Helical minibinder design against a PTS EIIA type-4 domain

A phenylalanine on a short loop, followed by two glycines, marks one edge of the site on this target, a PTS EIIA type-4 domain-containing protein from Negativicutes. All structures and outcomes described here come from computation, and none from measurement.

Target sequence: MKETSWLLILTHGNAGEALMQSAEMIMGRLENVWAFPLLPGISPEEFMEMVKTKLDILPRGVLILTDLFGGTPFNVAIALSGRYDINVVSGVNISMIIEGDVLRRHLSGRELAEAVQKAGMKACCIADLPNQNGE

Starting binder, 79 residues: MRTKKELKKEIKEILKELKKALEEHGDKLDDEMKDFIRMMIKYYWKLVEDEDADLTKDELQEEIDMLKAFLNFVKQQVQ

Here is the predicted structure of the unmutated complex.
Amino acid sequence: MKETSWLLILTHGNAGEALMQSAEMIMGRLENVWAFPLLPGISPEEFMEMVKTKLDILPRGVLILTDLFGGTPFNVAIALSGRYDINVVSGVNISMIIEGDVLRRHLSGRELAEAVQKAGMKACCIADLPNQNGE
Amino acid sequence: MRTKKELKKEIKEILKELKKALEEHGDKLDDEMKDFIRMMIKYYWKLVEDEDADLTKDELQEEIDMLKAFLNFVKQQVQ
């Protein structure tokens, strides 16, 4: 089997680390995954350098998951794509992490990013609730 | 062979294109994106004007590559 792609999770605050910890409760320890929180007091430039430093030691084909589309974590990832072999998916949720860990065993590059995006979107459902009158 | 001066000039040209996109198409960009563009312009302009930074050609090329990727993304958003 090919070595699995790294997943990096870039979010405002600690959201990425929290999602990763929740995913680990469900499926056990995740390897080749790292969360980068954009904390208060960290400039976008400092954040970019933190992520760049990690990418410098990683294999090609990293998948970056971010929170807000067009937010600073996302924009940092877009800039880094000019230097590093990465793909970027915004709107991270726990399903992207769980399914991403499974999918990266067989998929990489753009195909992995597309599959992870699809998995995350599919996980967002309106629940069919029982009728309050007993139906 | 490109000199450091030529590489710094290219960075400034990219920053001018970012500024133009912000001025002409800012209504198509959300506030956090616009703030990020302004920060990048201010930071990188200061960086290339700062003689004490002493960036290598490789470092300057890295910045060009990253700025171009971001500029291309911004242009896609405002098309």

That residue is the target's Phe69, and its loop leads into a helix running from Thr72 to Arg83. The binder's second helix brings Glu32, Met33, Phe36, Met39 and Tyr43 to the site, and its third brings Glu62, Met66, Phe70, Phe73 and Gln77. All mutations are in the binder. Each variant is made from and compared with the template, meaning the best design so far.

F36V+E62K gives a large predicted loss, with no reliable binding pose. In the template, Phe36 rests on the target's Pro44, Thr72, Asn75 and Val76, while Glu62 forms salt bridges with its Lys52 and Arg83. Valine probably underfills the first patch, and lysine would bring positive charge to an already positive one.

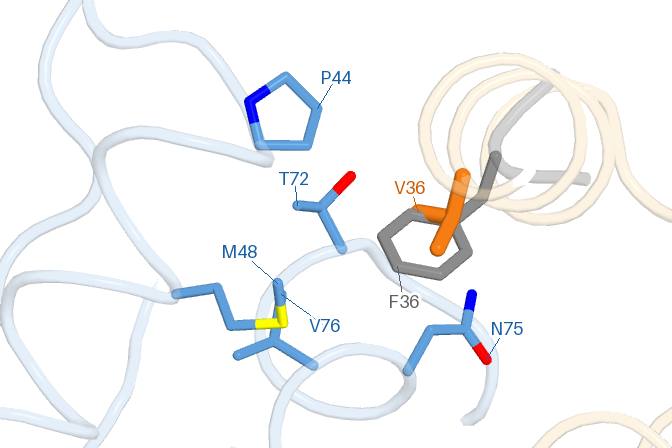
F36V near the target's Pro44, Thr72, Asn75 and Val76, with the old side chain gray, the new one orange and target residues blue. Dashes in these pictures mark polar contacts in a single prediction; the text follows the consensus of the predictions, so the two can differ.

F36E+Y44R is predicted to be severely damaging, and the model cannot place the binder with confidence. Glutamate would put a charge on the largely nonpolar surface that Phe36 covers. The binder's Tyr44 only grazes the target's Met48, so its contacts say little about the arginine.

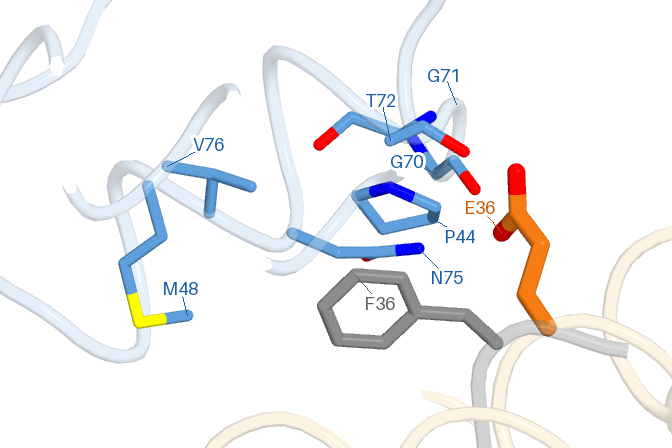
F36E overlaid on the template's pose, near the target's Pro44, Thr72 and Val76.

M39A+Y43H+F73T also brings a large predicted loss and no dependable pose. The binder's Met39 lies against the target's Pro44 and Glu45, Tyr43 against Glu45, and Phe73 against Phe69, Phe74 and Ile78. Every replacement is smaller, so lost packing is a plausible cause.

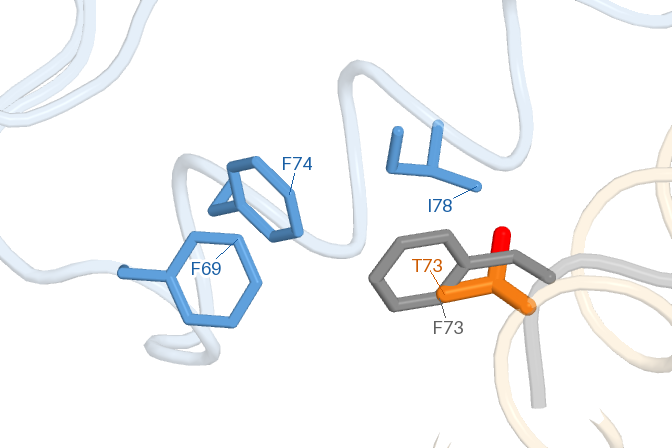
F73T beside the target's Phe69, Phe74 and Ile78.

For F36M+A69G, the predicted loss is large and the pose uncertain. Methionine stays hydrophobic but lacks the flat, rigid face of Phe36. The binder's Ala69 only brushes the target near Ile78 and Gly82, though glycine could loosen the third helix.

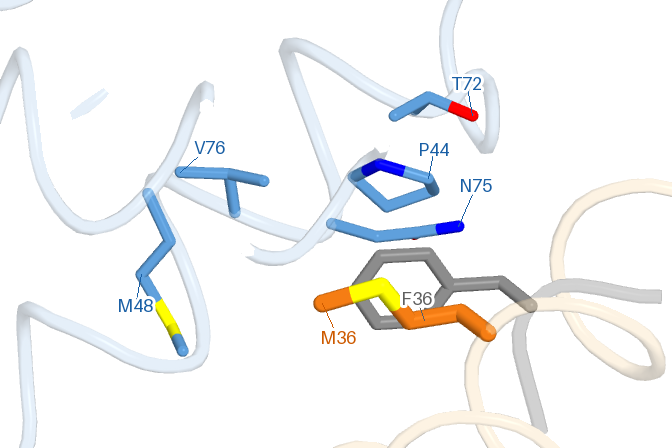
F36M among the target's Pro44, Thr72, Asn75 and Val76.

Y43G+E62D+F70E is predicted to be highly damaging, leaving no credible complex. It removes the side chain that meets the target's Glu45 and shortens the acid that reaches Lys52 and Arg83. It also puts a charge where the binder's Phe70 covers the target's Asn75 and Ala79. Any of these could contribute.

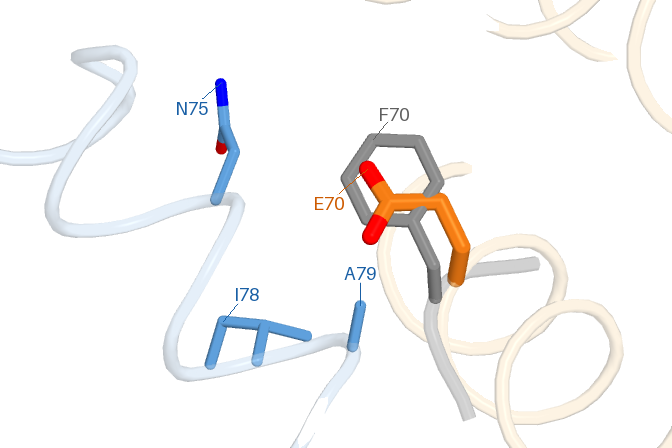
F70E overlaid on the template's pose, by the target's Asn75, Ile78 and Ala79.

With F36N+F70I comes another large predicted loss, again without a trustworthy pose. Both original rings touch the target's Asn75, and a small amide and a branched aliphatic side chain probably cover that part of the helix less well.

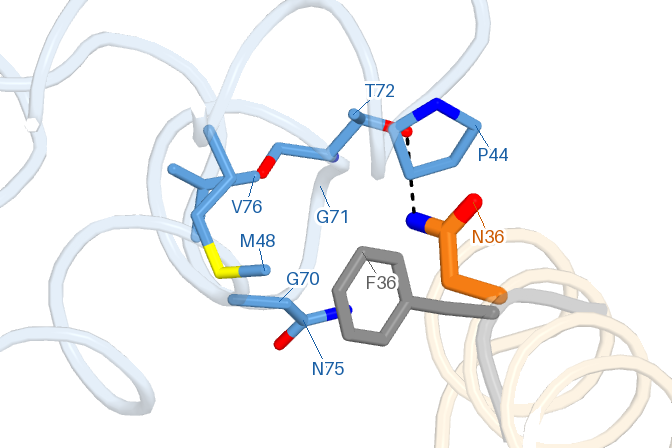
F36N near the target's Pro44, Thr72, Asn75 and Val76.

M39Y+D65S yields a predicted gain. Tyr39 meets the target's Pro44 and Glu45 as methionine did, perhaps more favorably, since aromatic rings stack well on proline. Ser65 keeps a faint contact with the target's Gly82 and gives up the aspartate's marginal one with Arg83. Neither mutation can be credited alone, and both enter the template.

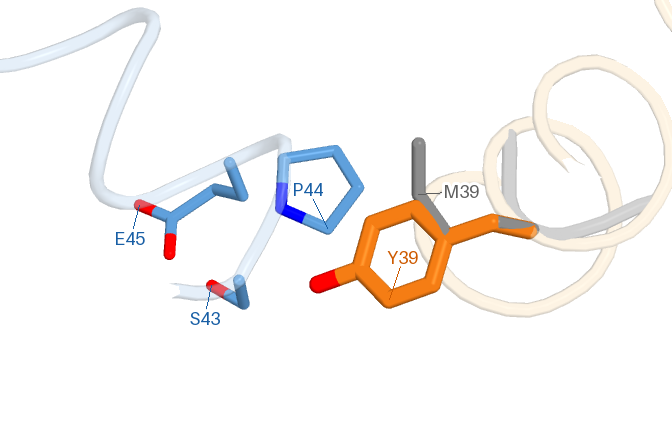
M39Y beside the target's Ser43, Pro44 and Glu45.

Y39V+F73L produces a large predicted loss, although a pose survives. Val39 still touches the target's Pro44 and Glu45, but offers less surface. Leu73 keeps the target's Phe74 and Ile78 and loses Phe69, suggesting that the ring's reach matters. Elsewhere, the binder's Glu62 parts from the target's Lys52, and Phe70 from Ile78.

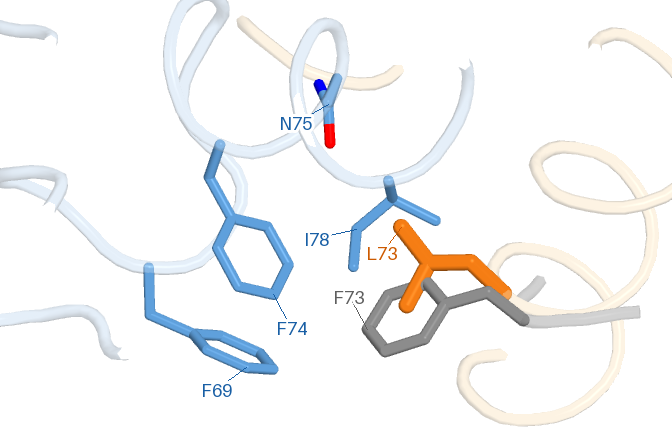
F73L with the target's Phe69, Phe74 and Ile78.

Y43K+F70Y is predicted to be tolerated. Lys43 keeps the packing against the target's Glu45 and adds a salt bridge, while Tyr70 hydrogen-bonds to Asn75 and stays on Ile78 but leaves Ala79. The binder's Met33 picks up the target's Gly70, whereas Phe36 loses Thr72, Glu62 loses Lys52 and Met66 loses Met48. These changes may cancel, and the template stays as it is.

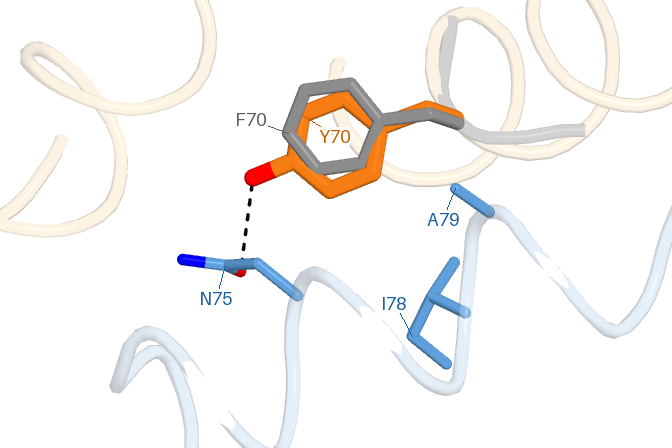
F70Y next to the target's Asn75, Ile78 and Ala79.

E32L+F36I+S65P incurs a large predicted loss, with no convincing placement. The binder's Glu32 hydrogen-bonds to the target's His12 and to both the side chain and backbone of Thr72, which leucine's side chain cannot do. Isoleucine also removes the ring at 36, and proline is likely to disturb the third helix.

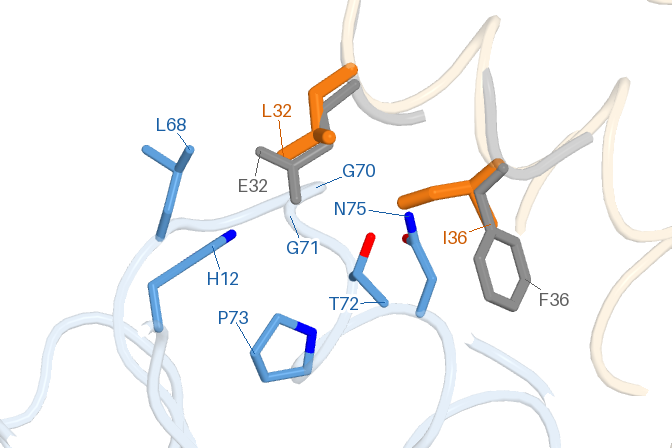
E32L and F36I overlaid on the template's pose, near the target's His12, Thr72 and Asn75.

F36T+Y43A is predicted to be damaging, though less severely. Thr36 hydrogen-bonds to the target's Asn75 but gives up Pro44, Thr72 and Val76, while Ala43 still touches Glu45. The binder's Glu32 gains packing on the target's His12, but its third helix loses contacts with Met48, Lys52 and Ile78. The new polar contact apparently cannot repay the lost packing.

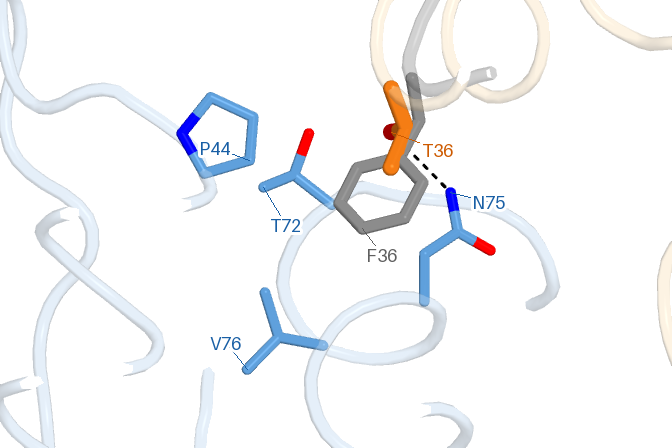
F36T with the target's Pro44, Thr72, Asn75 and Val76.

A large predicted loss follows Y39N+E62V+F73Y, and the pose is unresolved. The variant removes the ring over the target's Pro44 and the charge facing Lys52 and Arg83. It also adds a hydroxyl by the target's nonpolar Phe69, Phe74 and Ile78, whose separate effect is unknown.

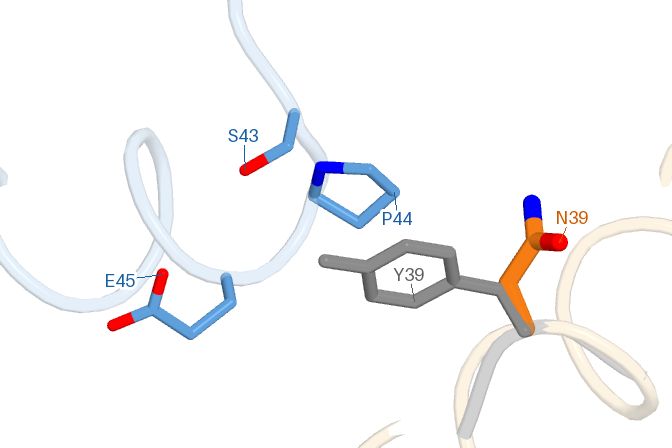
Y39N overlaid on the template's pose, by the target's Pro44 and Glu45.

D30K+E32L+Y39D is predicted to be very damaging and yields no reliable pose. The binder's Asp30 only skims the target's Phe69 and Gly70, so the other mutations are likelier causes. Leu32 forfeits the hydrogen bonds to the target's His12 and Thr72, and Asp39 would set an acid beside Glu45.

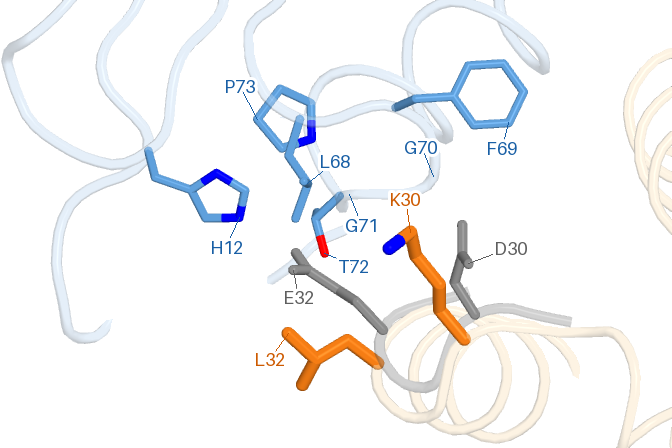
E32L and D30K overlaid on the template's pose, near the target's His12, Phe69, Gly70 and Thr72.

E32D+Y39N+E62Y likewise shows a large predicted loss and no settled pose. Aspartate keeps the charge at 32 but may fall short of the target's His12 and Thr72. The accompanying removal of the ring at 39 and the acid at 62 prevents a firm conclusion.

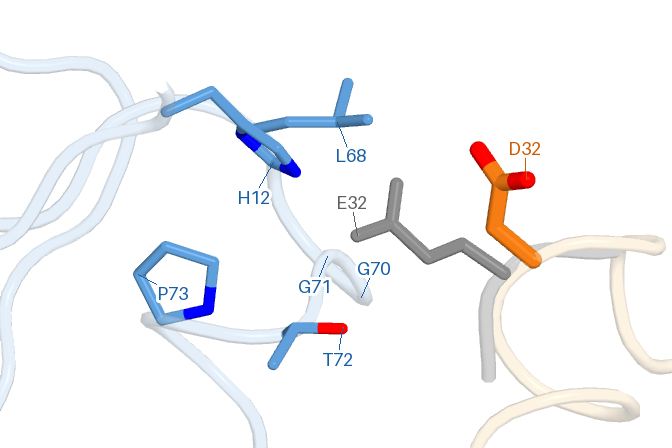
E32D overlaid on the template's pose, near the target's His12 and Thr72.

E32L+F36W+M66F is predicted to be strongly damaging, with the binder's position uncertain. Larger rings might crowd the target around Val76, where Phe36 sits, and around Met48, Ala79, Leu80 and Arg83, where Met66 sits. However, the missing Glu32 hydrogen bonds could also explain the result.

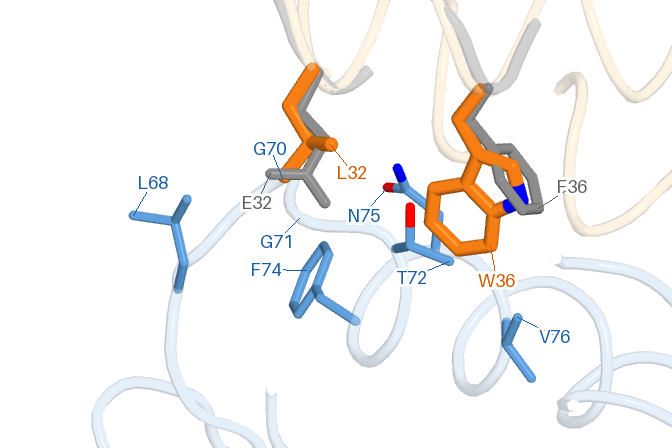
E32L and F36W overlaid on the template's pose, near the target's Thr72, Asn75 and Val76.

Y39W+S65D+M66I delivers a predicted gain. Trp39 keeps the target's Pro44 and Glu45 and extends to Met48. Ile66 retains Ala79 and Arg83 on the target while releasing Met48 and Leu80. The restored Asp65 packs against the target's Arg83 and takes over the salt bridge from the binder's Glu62. Since this aspartate hardly reached Arg83 in the starting design, its new role probably depends on the accompanying mutations. All three are carried into the template.

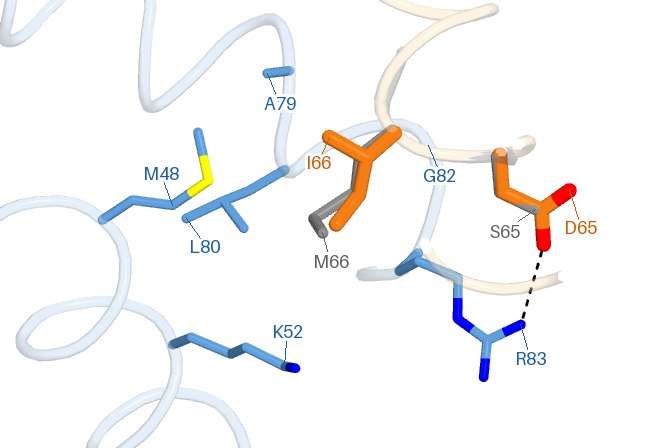
M66I and S65D with the target's Met48, Lys52, Ala79 and Arg83.

E23D+Y43K+E59K leaves predicted binding essentially unchanged. Lys43 again forms a salt bridge with the target's Glu45, but Lys59 brings a like charge close to its Lys52, possibly offsetting any benefit. Position 23 has no lasting target contact with either acid. The template is retained.

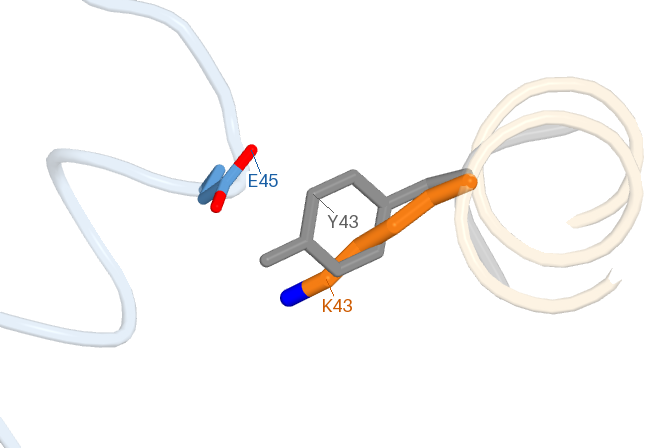
Y43K beside the target's Glu45.

D30T+M33Q is predicted to be neutral and is not adopted. Thr30 turns a glancing contact into a hydrogen bond to the backbone of the target's Gly70. Gln33 adds packing on that glycine and keeps methionine's backbone-to-backbone hydrogen bond, which needs no particular side chain. Meanwhile, the binder's Phe36 loses the target's Thr72.

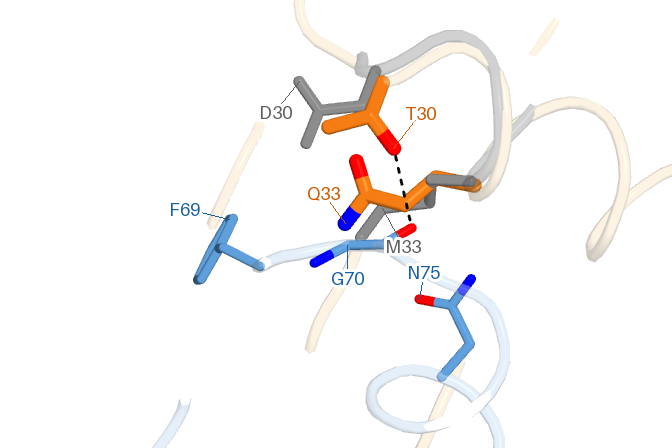
M33Q and D30T by the target's Phe69, Gly70 and Asn75.

The best design overall is the Y39W+S65D+M66I variant, which has a confidently modelled interface and is predicted to bind better than the start. Because position 65 returns to aspartate, its net mutations are M39W+M66I.

Final sequence: MRTKKELKKEIKEILKELKKALEEHGDKLDDEMKDFIRWMIKYYWKLVEDEDADLTKDELQEEIDILKAFLNFVKQQVQ

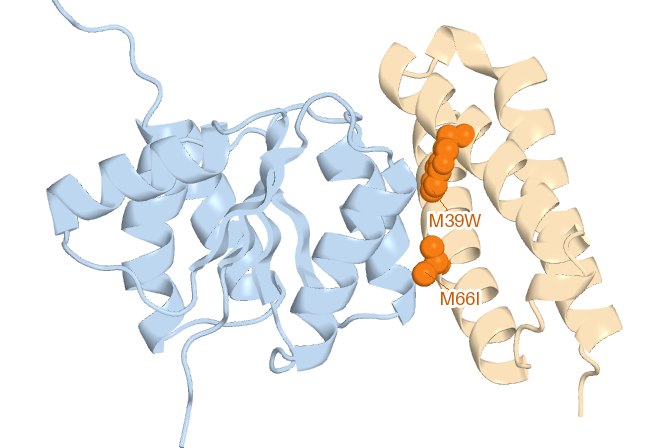
The final complex, with the target pale blue, the binder pale orange and side chains that differ from the start as orange spheres.

The predictions favor a core of aromatic residues held between polar anchors, although every variant combines mutations and single-position preferences remain inferences. The core has Phe36 over the target's Pro44, Thr72, Asn75 and Val76, and Phe73 against its Phe69, Phe74 and Ile78. Binder position 39 does best with a large ring over the target's Pro44, and position 70 accepts phenylalanine or tyrosine by Asn75 and Ile78. Methionine or isoleucine at 66 covers the target's Ala79.

Around that core, the favored anchors are Glu32 for the target's His12 and Thr72, and Glu62 with Asp65 for its Lys52 and Arg83. Tyrosine or lysine at binder position 43 suits the target's Glu45, and positions 30 and 33 appear to allow some variation. The predictions argue against replacing Glu32, Phe36, Glu62 or Phe73, against small or acidic side chains at 39 and 70, and against giving up broad packing for an isolated hydrogen bond.